Minibinder design against a LytTR family DNA-binding domain-containing protein from Bacilli

Target sequence: MQDEIINNLKYCYDSIIKQKKYAKSLFKFSVNSTTYFIDINDILFIESSHIPHLLTLATVDSKYNFYGKISDIDKDYENLYKISRSCLVNPQNIKKIEFNKREIYLKENFVKKFSLSKSKFLKAYQP

Starting binder sequence: QKYDFSILNFPDPKFKKFMKKVLQKFFKFLENGDDKKTLNEVFKLIKKLAKKLGMTPKEVIFLLKIALRKIIEQQLKEEKQ

Backbone model:
């Protein structure tokens, strides 16, 4: 647990020095018999739908629907940030944040609401 | 290498100072290889920062990665000049 956290930071350092992406920058999911590997840098958001366990993943150019849980993805993918119970975003794709409306503006004109409890992190997050 | 921490733009000056302390200890960890003692010290500082900010360790790691990238990229840019 401690080692995994520090190794994450070490991995980040190594990638910056060598000017390359992380080795685990792919998001993996399956739809029926097809497995997709999506560059996390292209992910804008992953959110729940009104259909139980059916999630929508939006990239810069595509949308996908697949079964999963927001909590599992939050646990498994350290480069995605949970902004509410129902939504993960890639913070690298945030264009602006309107704190009085609790809105995050993502690339491709997507707007998502965030929980008030996330305000401290979002105010500190300045790419 | 000497990193310029003054380029970090964080609203709370106390957070900026503590962030610098965490990153300096992290650089010492890297210099010492797999030094378990230094690794534990870095982890303890991260937990203390998370508690002070009312954030999770994951949230603090996100912020540390951003800071790390900024200071390293600035240093690399200056070395090319």
């Amino acid at each position: 647990m401690q080692d995994e956290i520090i190794n994450n930071l070490k991995y980040c350092y190594d990638s910056i020095i060598k000017q390359k992406k992380y080795a685990k920058s792919l998001f993996k999911f399956s739809v029926n018999s097809t497995t997709y590997f999506i560059d996390i840098n292209d992910i804008l958001f992953i959110e729940s739908s009104h259909i139980p366990h059916l999630l929508t993943l939006a990239t810069v150019d595509s949308k996908y629907n697949f079964y999963g849980k927001i909590s599992d993805i939050d646990k498994d993918y350290e480069n995605l940030y949970k902004i509410s119970r129902s939504c993960l975003v890639n913070p690298q794709n945030i264009k602006k944040i309107e704190f009085n409306k609790r809105e995050i503006y993502l690339k491709e004109n997507f707007v998502k609401k965030f929980s008030l409890s996330k305000s401290k992190f979002l105010k500190a997050y300045q790419p | 290498q000497k990193y310029d921490f003054s380029i970090l733009n964080f609203p709370d000056p106390k957070f900026k100072k503590f962030m610098k302390k965490v990153l300096q200890k992290f650089f010492k960890f890297l210099e010492n290889g797999d030094d378990k003692k230094t690794l534990n010290e870095v982890f303890k500082l991260i937990k203390k920062l998370a508690k002070k900010l009312g954030m999770t360790p994951k949230e603090v790691i996100f912020l540390l990665k951003i800071a790390l990238r900024k200071i390293i990229e600035q240093q690399l840019k200056e070395e090319k000049q």

All structures and effects on binding described here were computed, not measured in an experiment.

Candidate 1 carried p.Phe29Tyr in binder helix 1 and p.Ile66Asn in helix 3, where the original residues lay against target Ile6 and Tyr125, respectively. Next to the starting design, it was predicted to bind better, and it became the baseline. Both contacts persisted with the more polar side chains, so the contacts did not explain the gain.

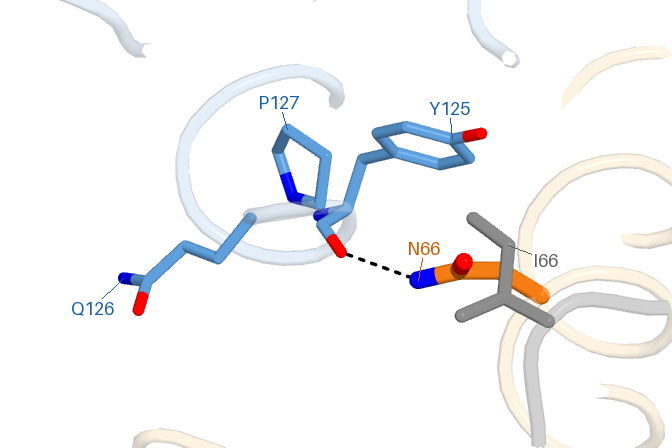
The site of p.Ile66Asn near target Tyr125, Gln126 and Pro127, with the old side chain gray, the new one orange and target residues blue. These views use one predicted model apiece and draw its polar contacts as dashes; the discussion ignores those that don't recur across predictions.

Candidate 2 combined p.Asn40Asp in helix 2 with p.Phe62Tyr and p.Lys70Phe in helix 3. Asn40 had grazed target Gln2, Phe62 had occupied a pocket including target Leu80, Tyr81, Pro91 and Phe121, and Lys70 had hydrogen-bonded to the target Gln126 backbone. Introducing these mutations loosened predicted binding, and they were dropped. Tyr62 lost target Leu80 and Tyr81, while Phe70 touched Gln126 but could not donate the hydrogen bond. Either loss may have mattered.

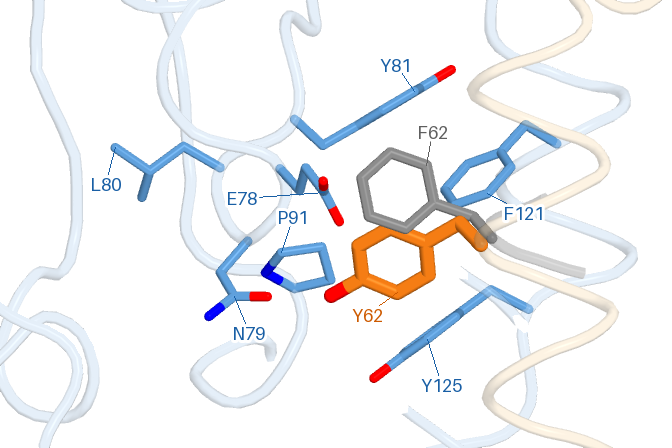
The site of p.Phe62Tyr among target Asn79, Leu80, Tyr81, Pro91 and Phe121.

Candidate 3 carried p.Leu39Val in helix 2 and p.Leu64Met and p.Leu68Glu in helix 3. Leu39 had only skirted the target's N-terminal residues, while Leu64 had met target Leu9 and Leu68 target Tyr13. In this variant, the modelled association was weaker than in the baseline, which stayed. The binder shifted, Val39 lost contact, and both Met64 and Glu68 lay against target Tyr13. A charge on this hydrophobic face was a plausible cause.

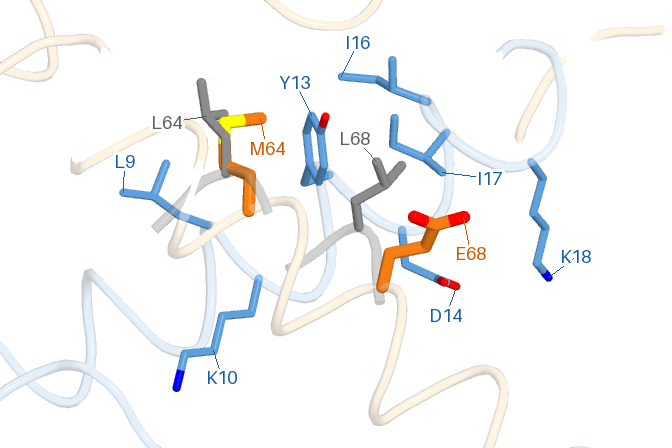
The sites of p.Leu68Glu and p.Leu64Met near target Leu9 and Tyr13, with the old binder laid onto the new pose.

Candidate 4 introduced p.Pro57Leu at the start of helix 3, where the proline had no consistent target contact. Next to the baseline, it was predicted to bind better and was adopted. Leu57 brushed target Ile5, and binder Lys70 settled against target Gln126. The contact at Ile5 was marginal, so a subtle change in the seating of helix 3 may also have contributed.

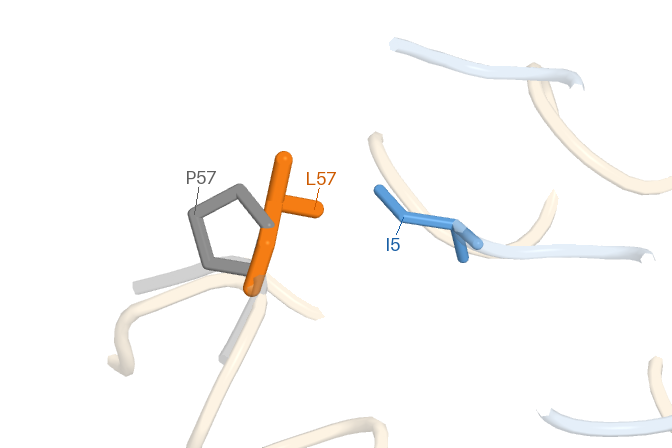
The site of p.Pro57Leu beside target Ile5.

Candidate 5 combined the loop mutation p.Asn9Gly with p.Phe62Met and p.Lys65Met in helix 3. The Asn9 backbone had hydrogen-bonded to target Gln126, Phe62 had filled the target's Tyr81 pocket, and Lys65 had hydrogen-bonded to target Asn8 and touched Cys12. The mutations tightened predicted binding, and all were carried forward. Gly9 kept the backbone bond, Met62 traded target Leu80 for Glu78, and Met65 retained only Cys12. Binder Asn66 also gained a hydrogen bond to target Tyr125. Flexible, nonpolar methionines may have fitted better, although no mutation was tested alone.

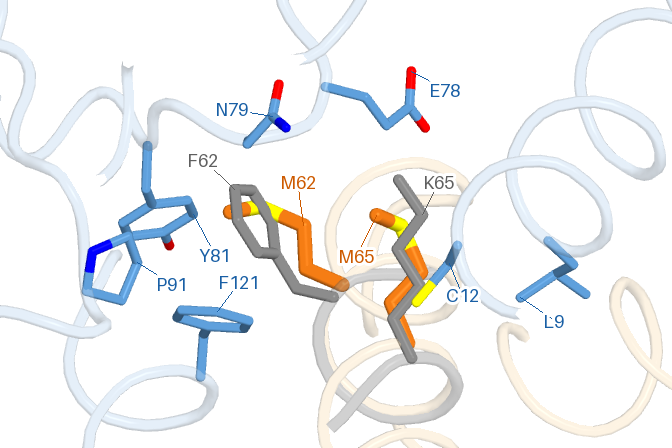
The sites of p.Phe62Met and p.Lys65Met with target Cys12, Glu78, Tyr81, Pro91 and Phe121.

Candidate 6 carried p.Leu39Gly in helix 2 and p.Met55Leu in the following loop, replacing residues that touched target Ile6 and Lys120, respectively. The modelled association was about as strong as in the baseline, which was retained. Gly39 nearly lost Ile6, while Leu55 added target Phe121. The effects were either small or offsetting.

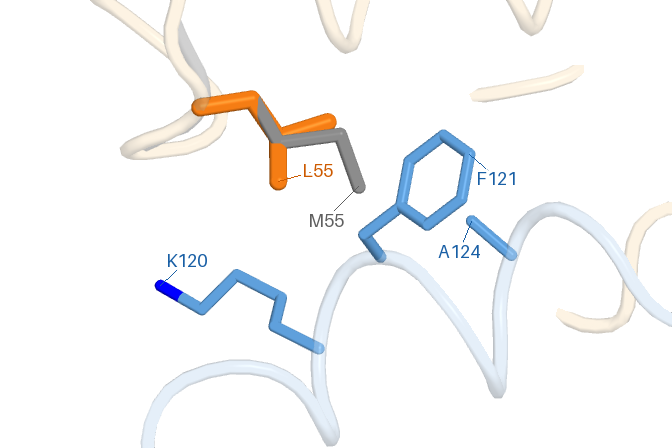
The site of p.Met55Leu near target Lys120, Phe121 and Ala124.

Candidate 7 introduced p.Met62Ala, where the methionine had reached target Glu78, Asn79, Tyr81, Pro91 and Phe121. Next to the baseline, it was predicted to bind far worse and was discarded. Ala62 touched only Phe121. This single mutation suggested that the pocket needed a side chain long enough to fill it.

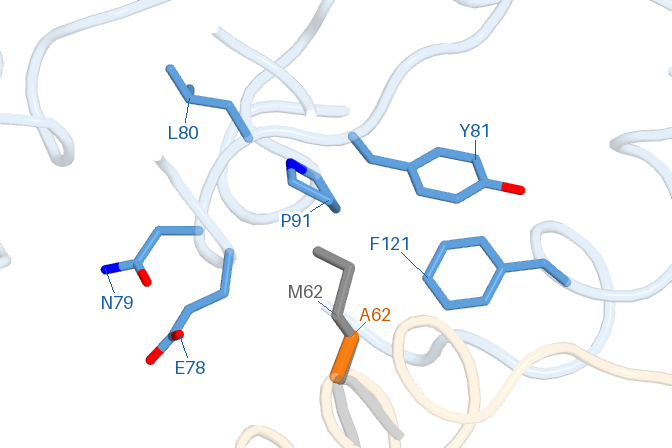
The site of p.Met62Ala among target Glu78, Asn79, Tyr81, Pro91 and Phe121.

Candidate 8 combined p.Asn40Ser and p.Phe43Met in helix 2 with p.Ile61Phe and p.Leu63Asp in helix 3. On the target, Asn40 had grazed Gln2, Phe43 had met Gln2 and Ile5, Ile61 had met Ile5 and Leu9, and Leu63 had covered Phe121, Ala124 and Tyr125. Predicted binding became much looser, and the set was dropped. Ser40 lost contact, Met43 and Phe61 both left target Ile5, and Asp63 lost Tyr125. A carboxylate against a nonpolar patch was probably costly, though the other mutations may have shared the blame.

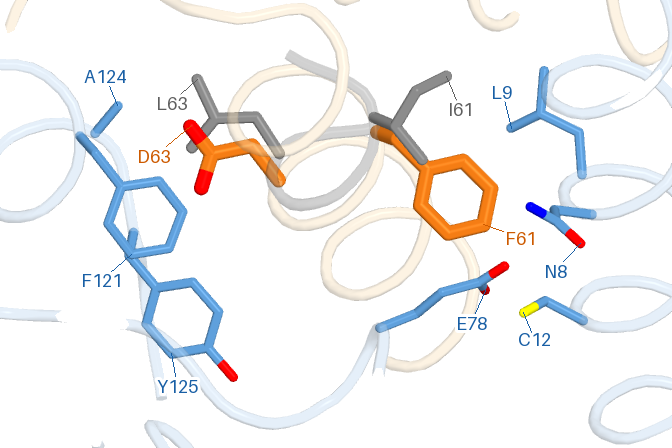
The sites of p.Ile61Phe and p.Leu63Asp with target Asn8, Leu9, Phe121, Ala124 and Tyr125.

Candidate 9 carried p.Leu39Met and, in helix 3, p.Ile72Val. Leu39 had touched target Ile6, and Ile72 target Tyr13, Ile16 and Ile17. The modelled association roughly matched the baseline, so neither mutation was kept. Met39 also reached target Asp3, and Val72 preserved the isoleucine's contacts, as might be expected of a similar branched side chain.

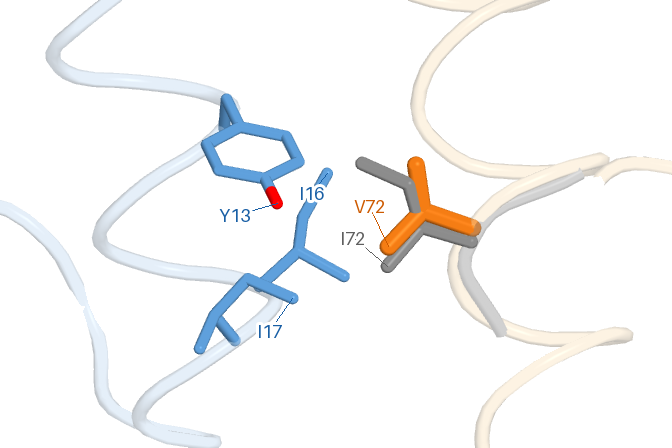
The site of p.Ile72Val against target Tyr13, Ile16 and Ile17.

Candidate 10 introduced p.Ile72Val alone, again opposite target Tyr13, Ile16 and Ile17. Next to the baseline, it was predicted to bind about equally well and was not adopted. Valine reached the same residues, and binder Leu76 gained target Ile17. The extra carbon of isoleucine appeared dispensable.

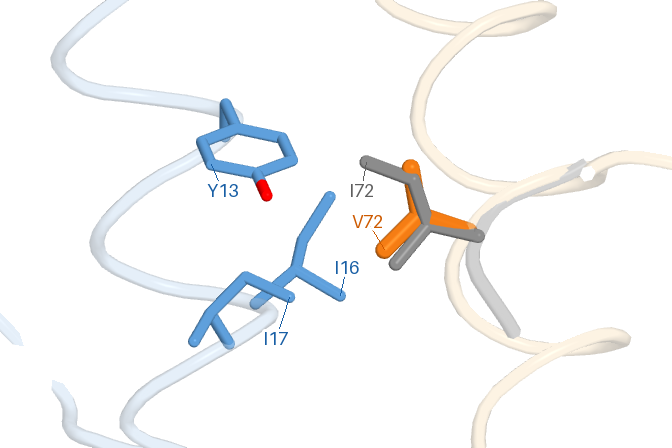
The single mutation p.Ile72Val with target Tyr13, Ile16 and Ile17.

Candidate 11 combined p.Leu39Lys with p.Arg69Tyr in helix 3, replacing residues that touched target Ile6 and Ile16, respectively. These mutations loosened predicted binding and were dropped. Both contacts survived, and Lys39 added a salt bridge to target Asp3. However, binder Asn66 lost its hydrogen bond to target Tyr125, and binder Leu68 left target Cys12 and Tyr13. Disturbance along helix 3 may have outweighed the new charge pair.

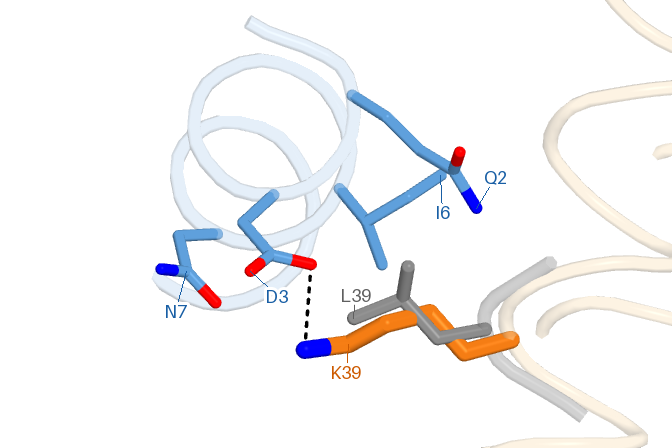
The site of p.Leu39Lys near target Asp3 and Ile6.

Candidate 12 introduced p.Tyr29Ile in helix 1, where the tyrosine had spanned target Ile6 and Lys10. The modelled association was weaker than in the baseline, which stayed. Ile29 made no lasting contact, binder Phe26 and Leu30 lost target Lys10, and binder Val42 lost target Ile6. The aromatic ring probably supplied reach and supported its neighbours.

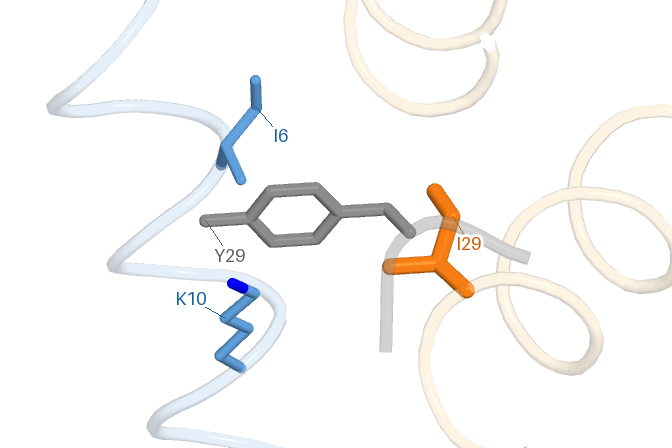
The site of p.Tyr29Ile near target Ile6 and Lys10.

Candidate 13 carried p.Arg69His and p.Lys70Arg in helix 3. Arg69 had touched target Ile16, and Lys70 had lain along target Gln126, hydrogen-bonding to its backbone. Next to the baseline, it was predicted to bind worse and was discarded. His69 kept Ile16, but Arg70 lost the hydrogen bond, so positive charge alone seemed insufficient. As in candidate 11, which also replaced Arg69, binder Asn66 lost its bond to target Tyr125.

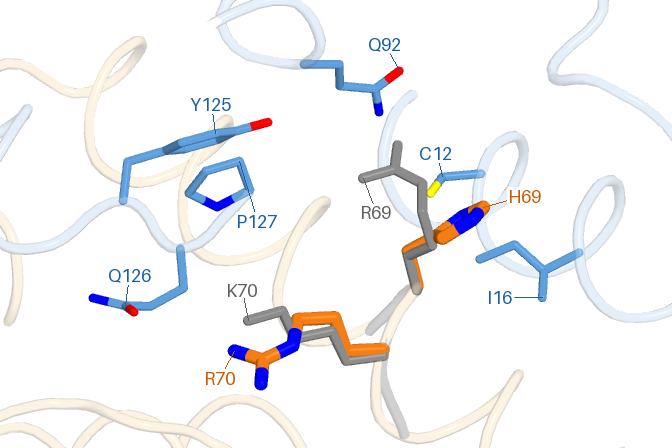
The sites of p.Arg69His and p.Lys70Arg with target Ile16, Tyr125 and Gln126.

Candidate 14 combined p.Phe27Leu in helix 1 with p.Leu39Gly, p.Leu64Ala and p.Ile72Val. On the target, Phe27 had touched Tyr13, Leu39 Ile6, Leu64 Leu9, and Ile72 the patch from Tyr13 to Ile17. Predicted binding tightened, and this became the baseline. Leu27 and Val72 kept their contacts, while Gly39 and Ala64 only skimmed the surface. Binder Leu68 gained target Leu9, and binder Leu76 gained target Ile16 and Ile17. Smaller side chains may have let helix 3 settle closer, though p.Ile72Val alone had been neutral.

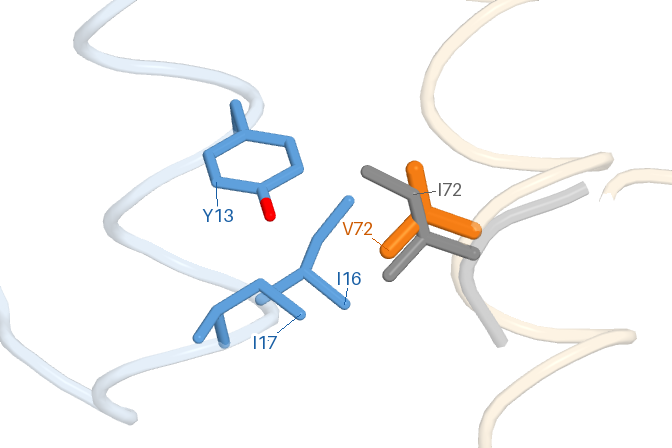
The site of p.Ile72Val in candidate 14, facing target Tyr13, Ile16 and Ile17.

Candidate 15 carried p.Phe43Tyr, p.Met62Phe and p.Asn66Gln. Phe43 had touched target Gln2 and Ile5, Met62 had filled the pocket, and Asn66 had hydrogen-bonded to target Tyr125 and the Gln126 backbone. The modelled association was far weaker than in the baseline, which stayed. Tyr43 and Phe62 kept the same partners, but Gln66 lost the Tyr125 bond. The longer amide or the rigid ring at position 62 may have fitted poorly, although the contacts hardly explained so large a drop.

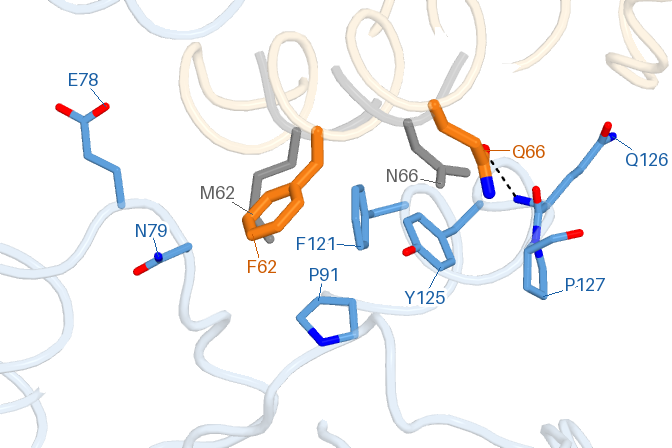
The sites of p.Met62Phe and p.Asn66Gln with target Pro91, Phe121, Tyr125 and Gln126.

Candidate 16 introduced p.Leu68Val, where the leucine had touched target Leu9, Cys12 and Tyr13. Next to the baseline, it was predicted to bind about as well and was not kept. Val68 lost Leu9 but held the others, suggesting that a smaller hydrophobic residue sufficed.

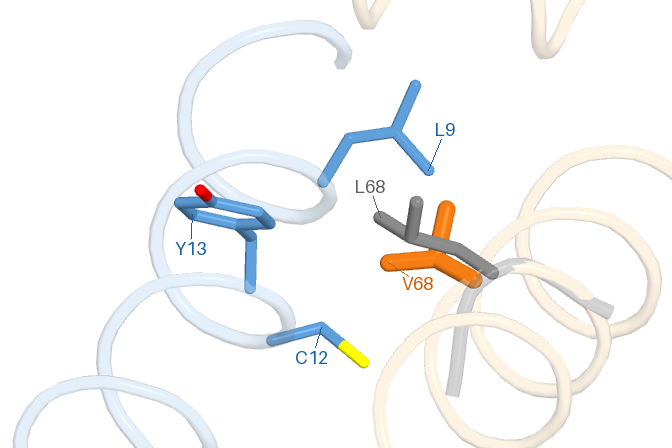
The site of p.Leu68Val against target Leu9, Cys12 and Tyr13.

Candidate 17 combined the loop mutation p.Pro11Leu with p.Leu68Glu. Pro11 had grazed target Lys123 and Ala124, while Leu68 had covered target Leu9, Cys12 and Tyr13. Predicted binding became much looser, and both mutations were dropped. The binder shifted, Leu11 made no steady contact, and Glu68 only brushed Tyr13. Together with candidate 3, this suggested that the hydrophobic face tolerated a charge at position 68 poorly.

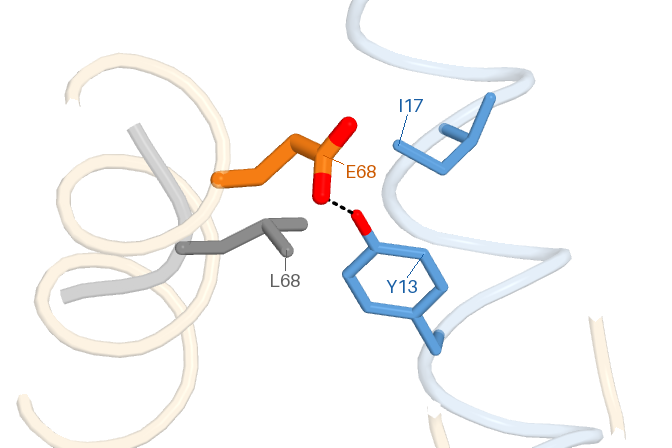
The site of p.Leu68Glu near target Tyr13 and Ile17, with the old binder laid onto the new pose.

Candidate 18 carried p.Phe15Tyr and p.Phe26Asp in helix 1. Phe15 had skimmed target Ala124, whereas Phe26 had rested on target Leu9, Lys10 and Tyr13. The modelled association was far weaker than in the baseline, which stayed. Neither new residue held a contact, and binder Tyr29 and Val42 lost target Ile6. Losing the Phe26 ring was the likelier cause, and aspartate formed no compensating salt bridge with target Lys10.

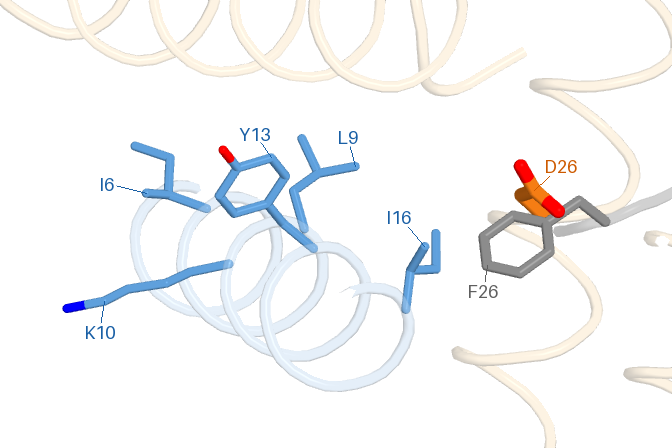
The site of p.Phe26Asp near target Leu9, Lys10 and Tyr13.

Candidate 19 combined p.Asn40Ser with p.Ile61Thr. Asn40 had grazed target Gln2, and Ile61 had touched target Ile5 and Glu78. Next to the baseline, it was predicted to bind better, and both mutations were kept. The new residues made only light contact, but binder Leu57 closed on target Ile5, and binder Met65 gained target Leu9 and Glu78. The smaller threonine may have made room for its neighbours.

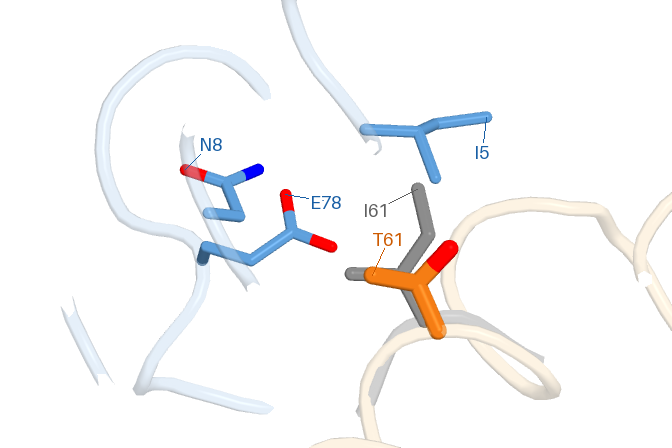
The site of p.Ile61Thr near target Ile5, Asn8 and Glu78.

Candidate 19 was the best design overall. It was predicted to bind far better than the starting binder, and its interface was modelled with confidence.

Final binder sequence: QKYDFSILGFPDPKFKKFMKKVLQKFLKYLENGDDKKTGSEVFKLIKKLAKKLGMTLKEVTMLAMNALRKIVEQQLKEEKQ

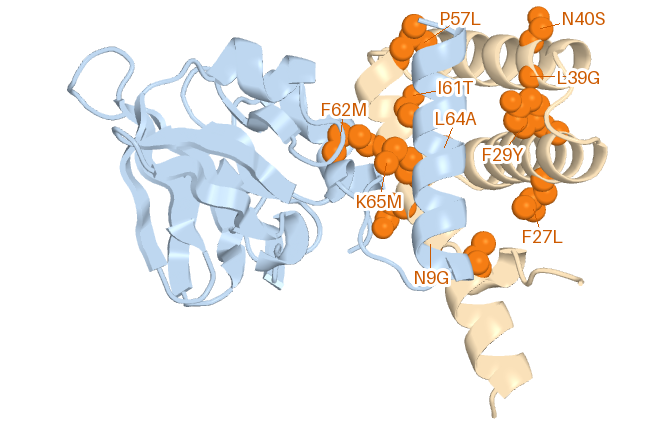
The whole final complex, with the target pale blue, the binder pale orange and side chains that differ from the start as orange spheres.

The predictions favored nonpolar cover for the target helix running from Ile5 to Ile17: aromatic rings at binder positions 26 and 29, leucine at 57, and leucine or valine at 68, with valine or isoleucine at 72. Around target Tyr81, Pro91 and Phe121, they favored a long, flexible methionine at binder position 62, with leucine at 63 covering target Phe121, Ala124 and Tyr125. Binder Asn66 and Lys70 supplied hydrogen bonds to the target's C-terminal residues. Binder Lys58 paired with target Asp74 and binder Glu59 with target Tyr81, but neither was varied.

Small residues at binder positions 39, 61 and 64 accompanied predicted gains, though only in combinations. The predictions argued most directly against alanine at 62 and isoleucine at 29. On the evidence of combined mutations, they also disfavored acidic residues at 26, 63 and 68, and replacing Arg69 or Lys70.